Mutating a nanobody against a DUF1798 domain-containing protein

The starting design is a 123-residue nanobody that sits on a mostly helical face of its target, a DUF1798 domain-containing protein.

Target sequence: MKNEALIQSSEKLMQYNNEANVKKRELTEYDFYKDMKPFVDMVDEELKKWKELAYKWIKEEKPKYIHVQQIDQVYDNLQTNVLQCFVNKGKGKRFFETHQAISYTLQNIVEQCK

Starting design: EVQLLESGGGEVQPGGSLRLSCAASGFSISSYWMSWYRQAPGKQREWVSTITRTGYTFYAESVKGRFTISRDNAKNTLYLQMSSLRAEDTAVYYCAKTDSVAALLFGDGELYWGQGTLVTVKP

The predicted pose of the binder on its target:
Amino acid sequence: MKNEALIQSSEKLMQYNNEANVKKRELTEYDFYKDMKPFVDMVDEELKKWKELAYKWIKEEKPKYIHVQQIDQVYDNLQTNVLQCFVNKGKGKRFFETHQAISYTLQNIVEQCK
Amino acid sequence: EVQLLESGGGEVQPGGSLRLSCAASGFSISSYWMSWYRQAPGKQREWVSTITRTGYTFYAESVKGRFTISRDNAKNTLYLQMSSLRAEDTAVYYCAKTDSVAALLFGDGELYWGQGTLVTVKP
């Protein structure tokens, strides 16, 4: 499939976004090296890969409703939420709204790649 | 050439305050996530605080409510205002720039570090 790598990477990020949402709601104490680092490393590695794939896709295929600004927003917002789910930043409303925005953009990318 | 220069450390009594500065050159601090880390003697370096490119701030639980990260983009300088200092805050404090969450939290990977500034809180 022409865009299979971008689809798979976007779906992985959707899974991580949901996992961060679950972690935000849990009362479990998290260990720095056992819990935080493995999850953070996984998300960071995939975000770097995804951003390159998405930029290339936009440059080559010029999708009608997805622009570089939305790619940058997903990148920054997921990095923020991954940190927030461990460091307990405060109210959950902004976290949840950010989670929804990430989900919508990733879903749209997957739909436009099919 | 990227450089980070921390300053403002010193000795304080418990409950005291200090303001750390990190002068950056070779890049614009507004283009990166900027962080403070610390390393106490015999311990691993630990994350303290971060300010994102868009100005959101995050703090380790151990310093929340006592430390404030800020920046002055015109002076290209990062700050850490520390108050209600405790003996366990004794450490060498480092600033760092990063564009990855892993490097941000664990101080490895694509970080650039300063040489650090020592904060000593007397028992």

Numbering runs sequentially along each chain rather than by an antibody scheme. The binder's CDR2 loop lies near target Asp76, Thr80 and Leu83, while CDR3 reaches target Lys37, Val40 and Asp44. All structures and binding outcomes here are computed predictions, not measurements. Each variant mutates the working design, the best binder so far, and is compared with it.

1. Q: Does mutating threonine 57 to glutamate and aspartate 108 to tryptophan strengthen binding? A: No; predicted binding is about the same, and the starting design stays. Binder Thr57 only grazes target Lys89, while binder Asp108 forms a salt bridge with target Lys37 that tryptophan cannot make. The variant's pose is uncertain, so contacts cannot explain the tie.

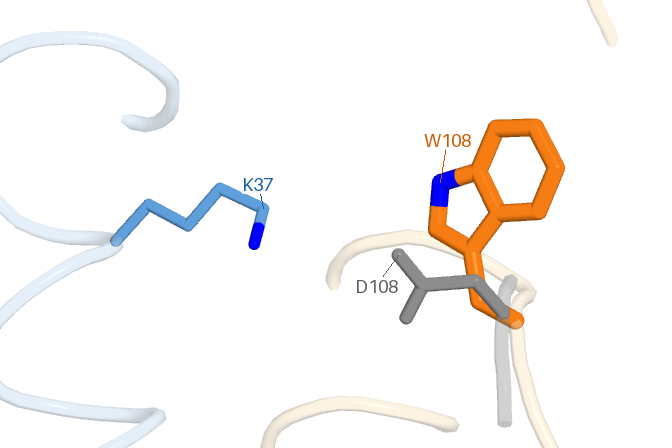
Aspartate 108 (old, gray) to tryptophan (new, orange), with target Lys37 (blue). These views use one predicted model apiece and draw its polar contacts as dashes; the description keeps to bonds found in a majority of the models.

2. Q: Should tryptophan 33 to leucine and threonine 54 to asparagine go into affinity maturation? A: Yes; predicted binding improves greatly, and this becomes the working design. Binder Leu33 gives up tryptophan's packing against target Gln79 and Thr80. However, where threonine has no stable contact, binder Asn54 rests against target Asp76 and hydrogen-bonds to target Asn77 and Thr80. Its amide plausibly suits this polar patch, though the mutations are not separated here.

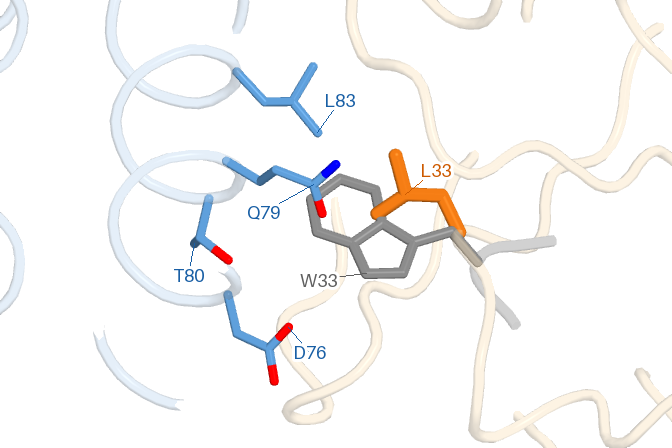
Tryptophan 33 to leucine, with target Asp76, Gln79, Thr80 and Leu83.

3. Q: Should I prioritize leucine 33 to threonine with phenylalanine 58 to threonine? A: No; predicted binding falls sharply. Binder Leu33 only brushes target Gln79, but binder Phe58 covers target Thr80, Leu83, Gln84 and Val87. Threonine may be too small and polar for that surface, although the variant cannot be placed reliably.

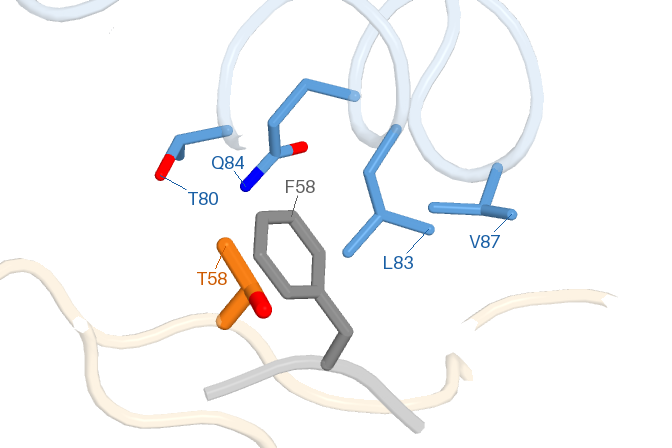
Phenylalanine 58 to threonine, with target Thr80, Leu83, Gln84 and Val87.

4. Q: How do valine 101 to leucine and phenylalanine 106 to arginine change affinity? A: They are predicted to lower it greatly. Binder Leu101 keeps valine's contacts and adds target Leu83. Binder Phe106 lies against target Phe32, Tyr33, Met36 and Lys37, whereas arginine retains only the lysine. Losing this hydrophobic cluster is the likelier cause.

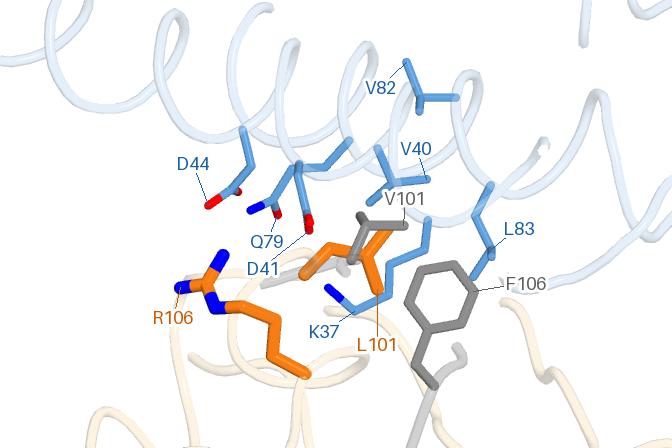
Valine 101 to leucine and phenylalanine 106 to arginine, with target Lys37, Val40, Asp44 and Leu83.

5. Q: Does asparagine 54 to aspartate hurt or help? A: It hurts predicted binding. The hydrogen bonds to target Asn77 and Thr80 disappear, and a negative charge sits beside target Asp76. Since the two side chains are nearly the same size, repulsion and the missing hydrogen-bond donor probably explain the loss.

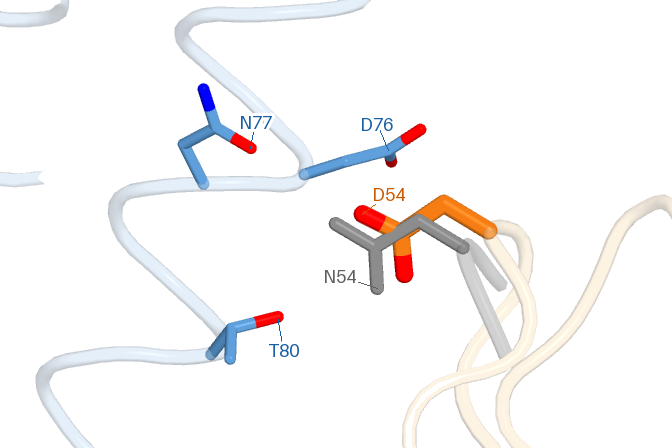
Asparagine 54 to aspartate, with target Asp76, Asn77 and Thr80.

6. Q: If I mutate leucine 33 to glutamine and alanine 102 to arginine, does binding go down? A: Yes, it is predicted to drop steeply. In the working design, Leu33 skims target Gln79 and the Ala102 backbone hydrogen-bonds to target Asp44. Arginine might disturb that close approach, but without a dependable pose the cause stays open.

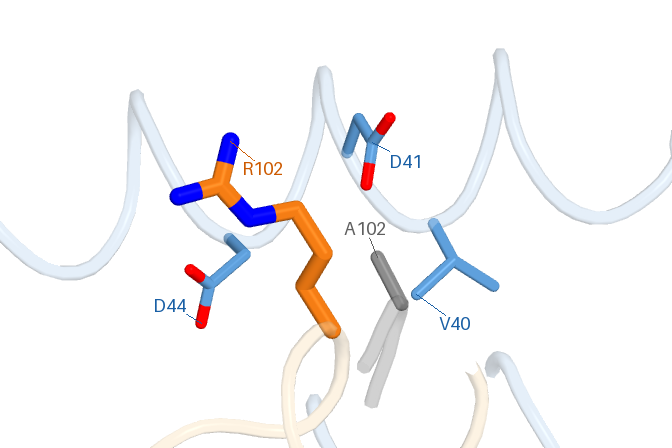
Alanine 102 to arginine, with target Val40, Asp41 and Asp44.

7. Q: Do tyrosine 59 to phenylalanine and serine 100 to glycine bring stronger binding? A: No, modelled binding weakens. Either ring at binder position 59 hardly reaches target Val87. Glycine loses serine's hydrogen bond to target Asp44 and may loosen the loop, making it the more likely cause.

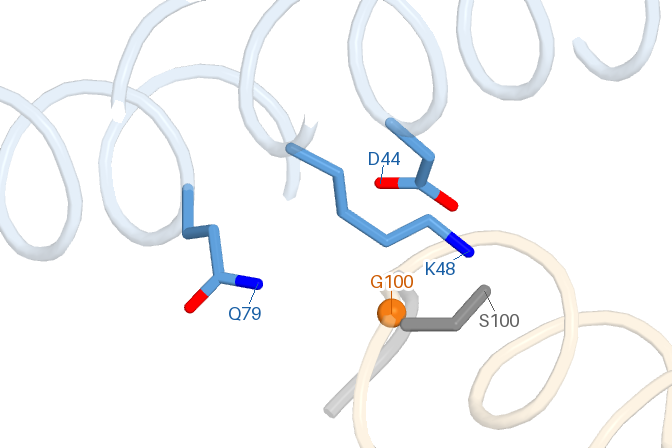
Serine 100 to glycine, with target Asp44, Lys48 and Gln79.

8. Q: Should serine 100 to phenylalanine and phenylalanine 106 to isoleucine go into affinity maturation? A: No; they severely undermine predicted binding. The binder loses both the hydroxyl that bonds to target Asp44 and the ring that meets target Phe32 and Tyr33. Either could matter, and the variant's placement is unresolved.

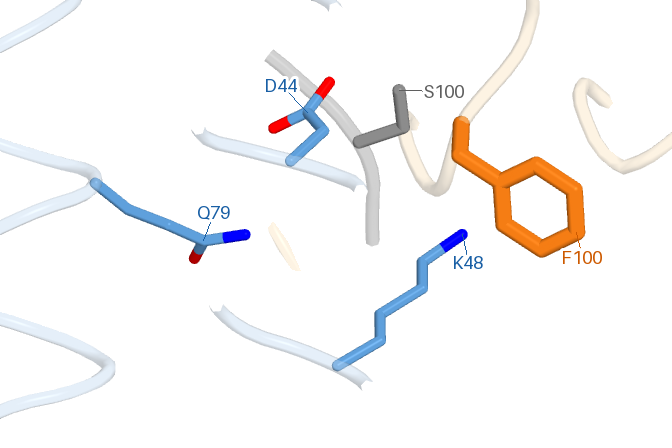
Serine 100 to phenylalanine, overlaid on the working design's pose, with target Asp44, Lys48 and Gln79.

9. Q: Should I prioritize arginine 53 to proline? A: There is no particular reason to; predicted binding is about unchanged, and arginine stays. Proline still touches target Asp76 but loses the salt bridge to it and the packing against target Tyr75. Those contacts may contribute little, or proline's rigidity may offset their loss.

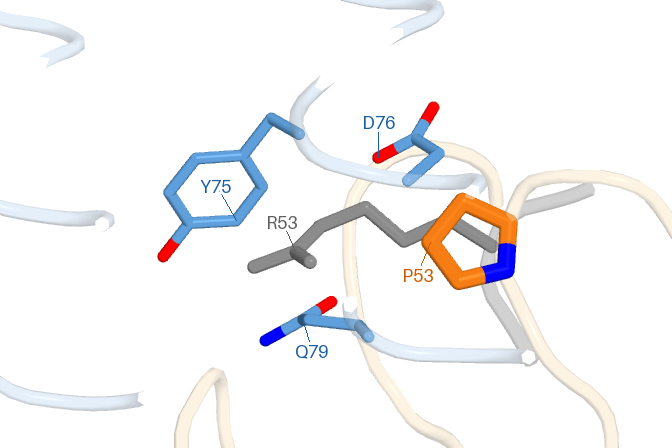
Arginine 53 to proline, with target Tyr75, Asp76 and Gln79.

10. Q: How do tyrosine 56 to threonine and phenylalanine 58 to leucine change affinity? A: They are expected to raise it, and both join the working design. Binder Thr56 keeps target Thr80 but releases target Arg94, while binder Leu58 keeps target Leu83, Gln84 and Val87 but leaves Thr80. Binder Thr52 now packs against and hydrogen-bonds to target Thr80, suggesting that smaller side chains let CDR2 settle closer.

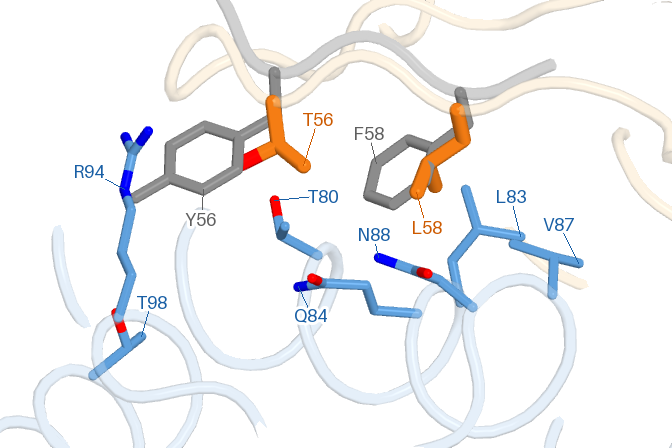
Tyrosine 56 to threonine and phenylalanine 58 to leucine, with target Thr80, Leu83, Gln84, Val87 and Arg94.

11. Q: Does threonine 56 to tyrosine with alanine 102 to leucine hurt or help? A: The pair hurts computed binding. Binder Tyr56 regains target Arg94, and binder Leu102 adds packing against target Lys37, Val40 and Asp41. Yet packing is lost between binder Leu33 and target Gln79, and between binder Asn54 and target Thr80. The added bulk may shift the overall fit.

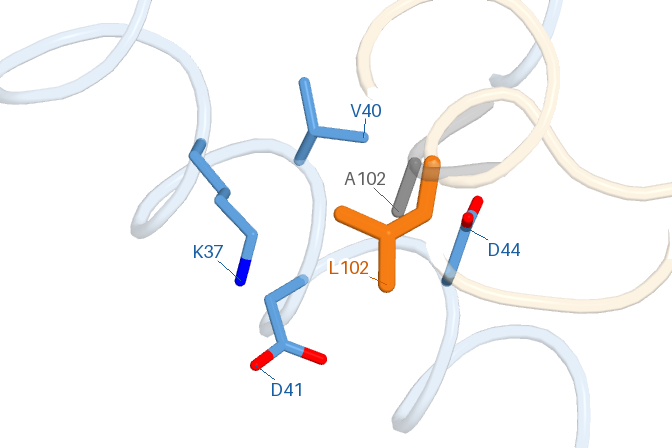
Alanine 102 to leucine, with target Lys37, Val40, Asp41 and Asp44.

12. Q: If I mutate threonine 52 to valine and serine 100 to histidine, does binding go down? A: Yes, a large drop is predicted. Binder position 52 loses its hydrogen bond to target Thr80, as does binder Asn54, and histidine loses serine's bond to target Asp44. Both mutations remove a hydroxyl, so these polar target residues probably favor small hydrogen-bonding partners.

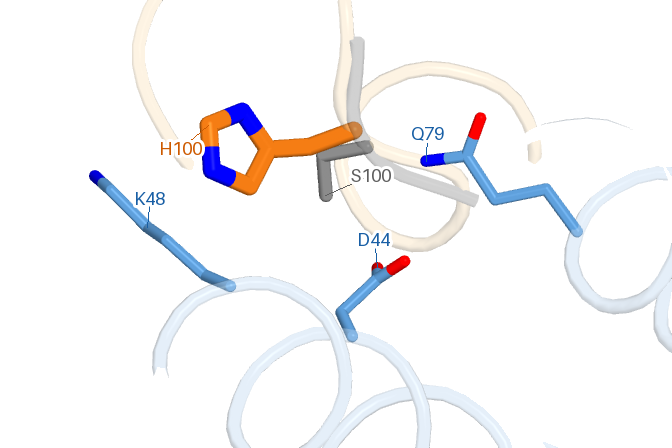
Serine 100 to histidine, with target Asp44, Lys48 and Gln79.

13. Q: Do aspartate 99 to leucine and glutamate 110 to aspartate bring stronger binding? A: No; predicted binding roughly matches the working design, which stays. Binder position 99 bonds to target Gln79 through its backbone, which leucine preserves. The shorter binder Asp110 loses the salt bridge to target Lys48, apparently at little net cost.

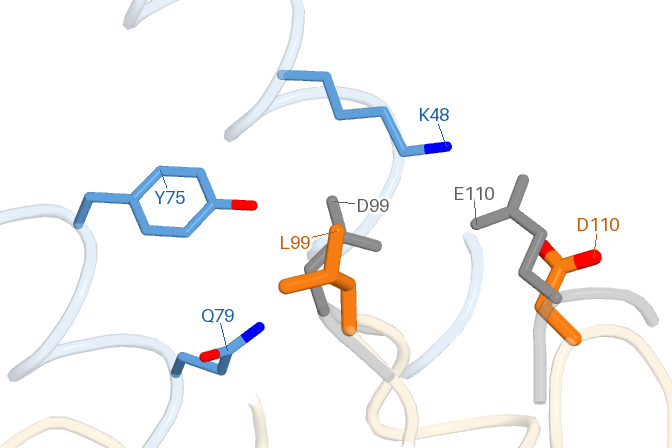
Aspartate 99 to leucine and glutamate 110 to aspartate, with target Lys48, Tyr75 and Gln79.

14. Q: Should serine 100 to threonine and leucine 104 to valine go into affinity maturation? A: Yes; they boost predicted binding and are carried forward. Binder Thr100 packs against target Asp44 in place of serine's hydrogen bond, and binder Val104 still meets target Leu83. Binder Thr56 gains target Gln84 and binder Val101 gains target Val82, hinting at a snugger fit that neither mutation can claim alone.

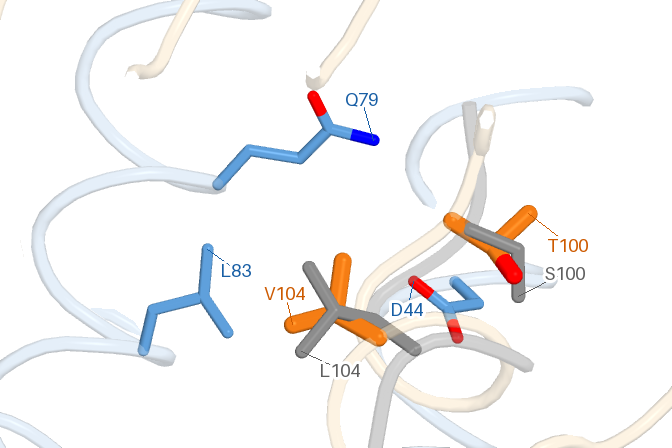
Serine 100 to threonine and leucine 104 to valine, with target Asp44, Gln79 and Leu83.

15. Q: Should I prioritize glycine 107 to methionine? A: Yes; predicted binding rises, and methionine enters the working design. Neither residue holds a lasting target contact, so direct interactions do not explain the gain. Neighboring binder Asp108 now packs against target Lys37, perhaps because replacing glycine restrains the loop.

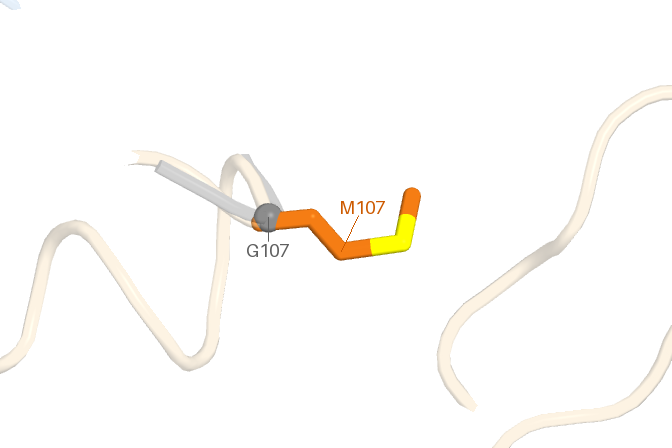
Glycine 107 to methionine, with no target residue near enough to draw.

16. Q: How do leucine 58 to tryptophan and leucine 105 to lysine change affinity? A: They are predicted to lower it greatly. Both binder leucines rest against target Leu83. Tryptophan may crowd this hydrophobic spot and lysine may bring it an unpaired charge, but the pose is too uncertain to tell.

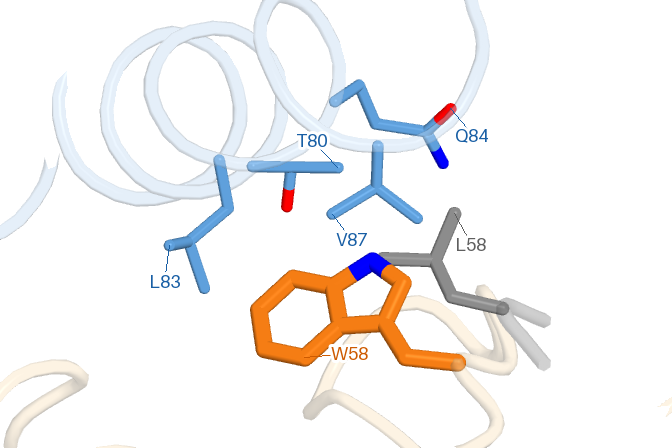
Leucine 58 to tryptophan, with target Thr80, Leu83, Gln84 and Val87.

The best design overall is variant 15, predicted to bind far better than the start. Its new residues are Leu33, Asn54, Thr56, Leu58, Thr100, Val104 and Met107.

Final design: EVQLLESGGGEVQPGGSLRLSCAASGFSISSYLMSWYRQAPGKQREWVSTITRNGTTLYAESVKGRFTISRDNAKNTLYLQMSSLRAEDTAVYYCAKTDTVAAVLFMDGELYWGQGTLVTVKP

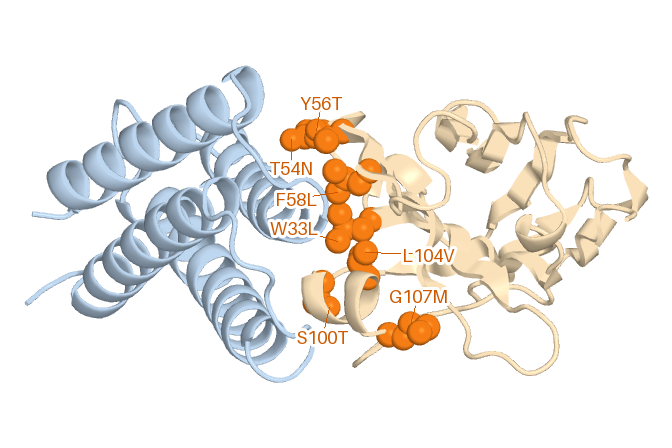
The final complex, with the target pale blue, the binder pale orange and the mutated side chains as orange spheres.

The predictions favor hydrophobic cover for target Leu83 from binder Leu58, Val101, Val104 and Leu105, and an aromatic ring at binder position 106 against target Phe32, Tyr33 and Met36. Around target Asn77 and Thr80, they favor compact, neutral polar side chains: binder Thr52, Asn54 and Thr56. Near target Asp44, which bonds to the backbone of binder Val101 and Ala102, they favor serine or threonine at binder position 100. Methionine is preferred to glycine at binder position 107, probably indirectly.

On the binder, the predictions argue most directly against a negative charge at 54. Paired mutations also suggest avoiding glycine or rings at 100, bulk at 56 and 102, threonine or tryptophan at 58, and positive charges at 105 and 106.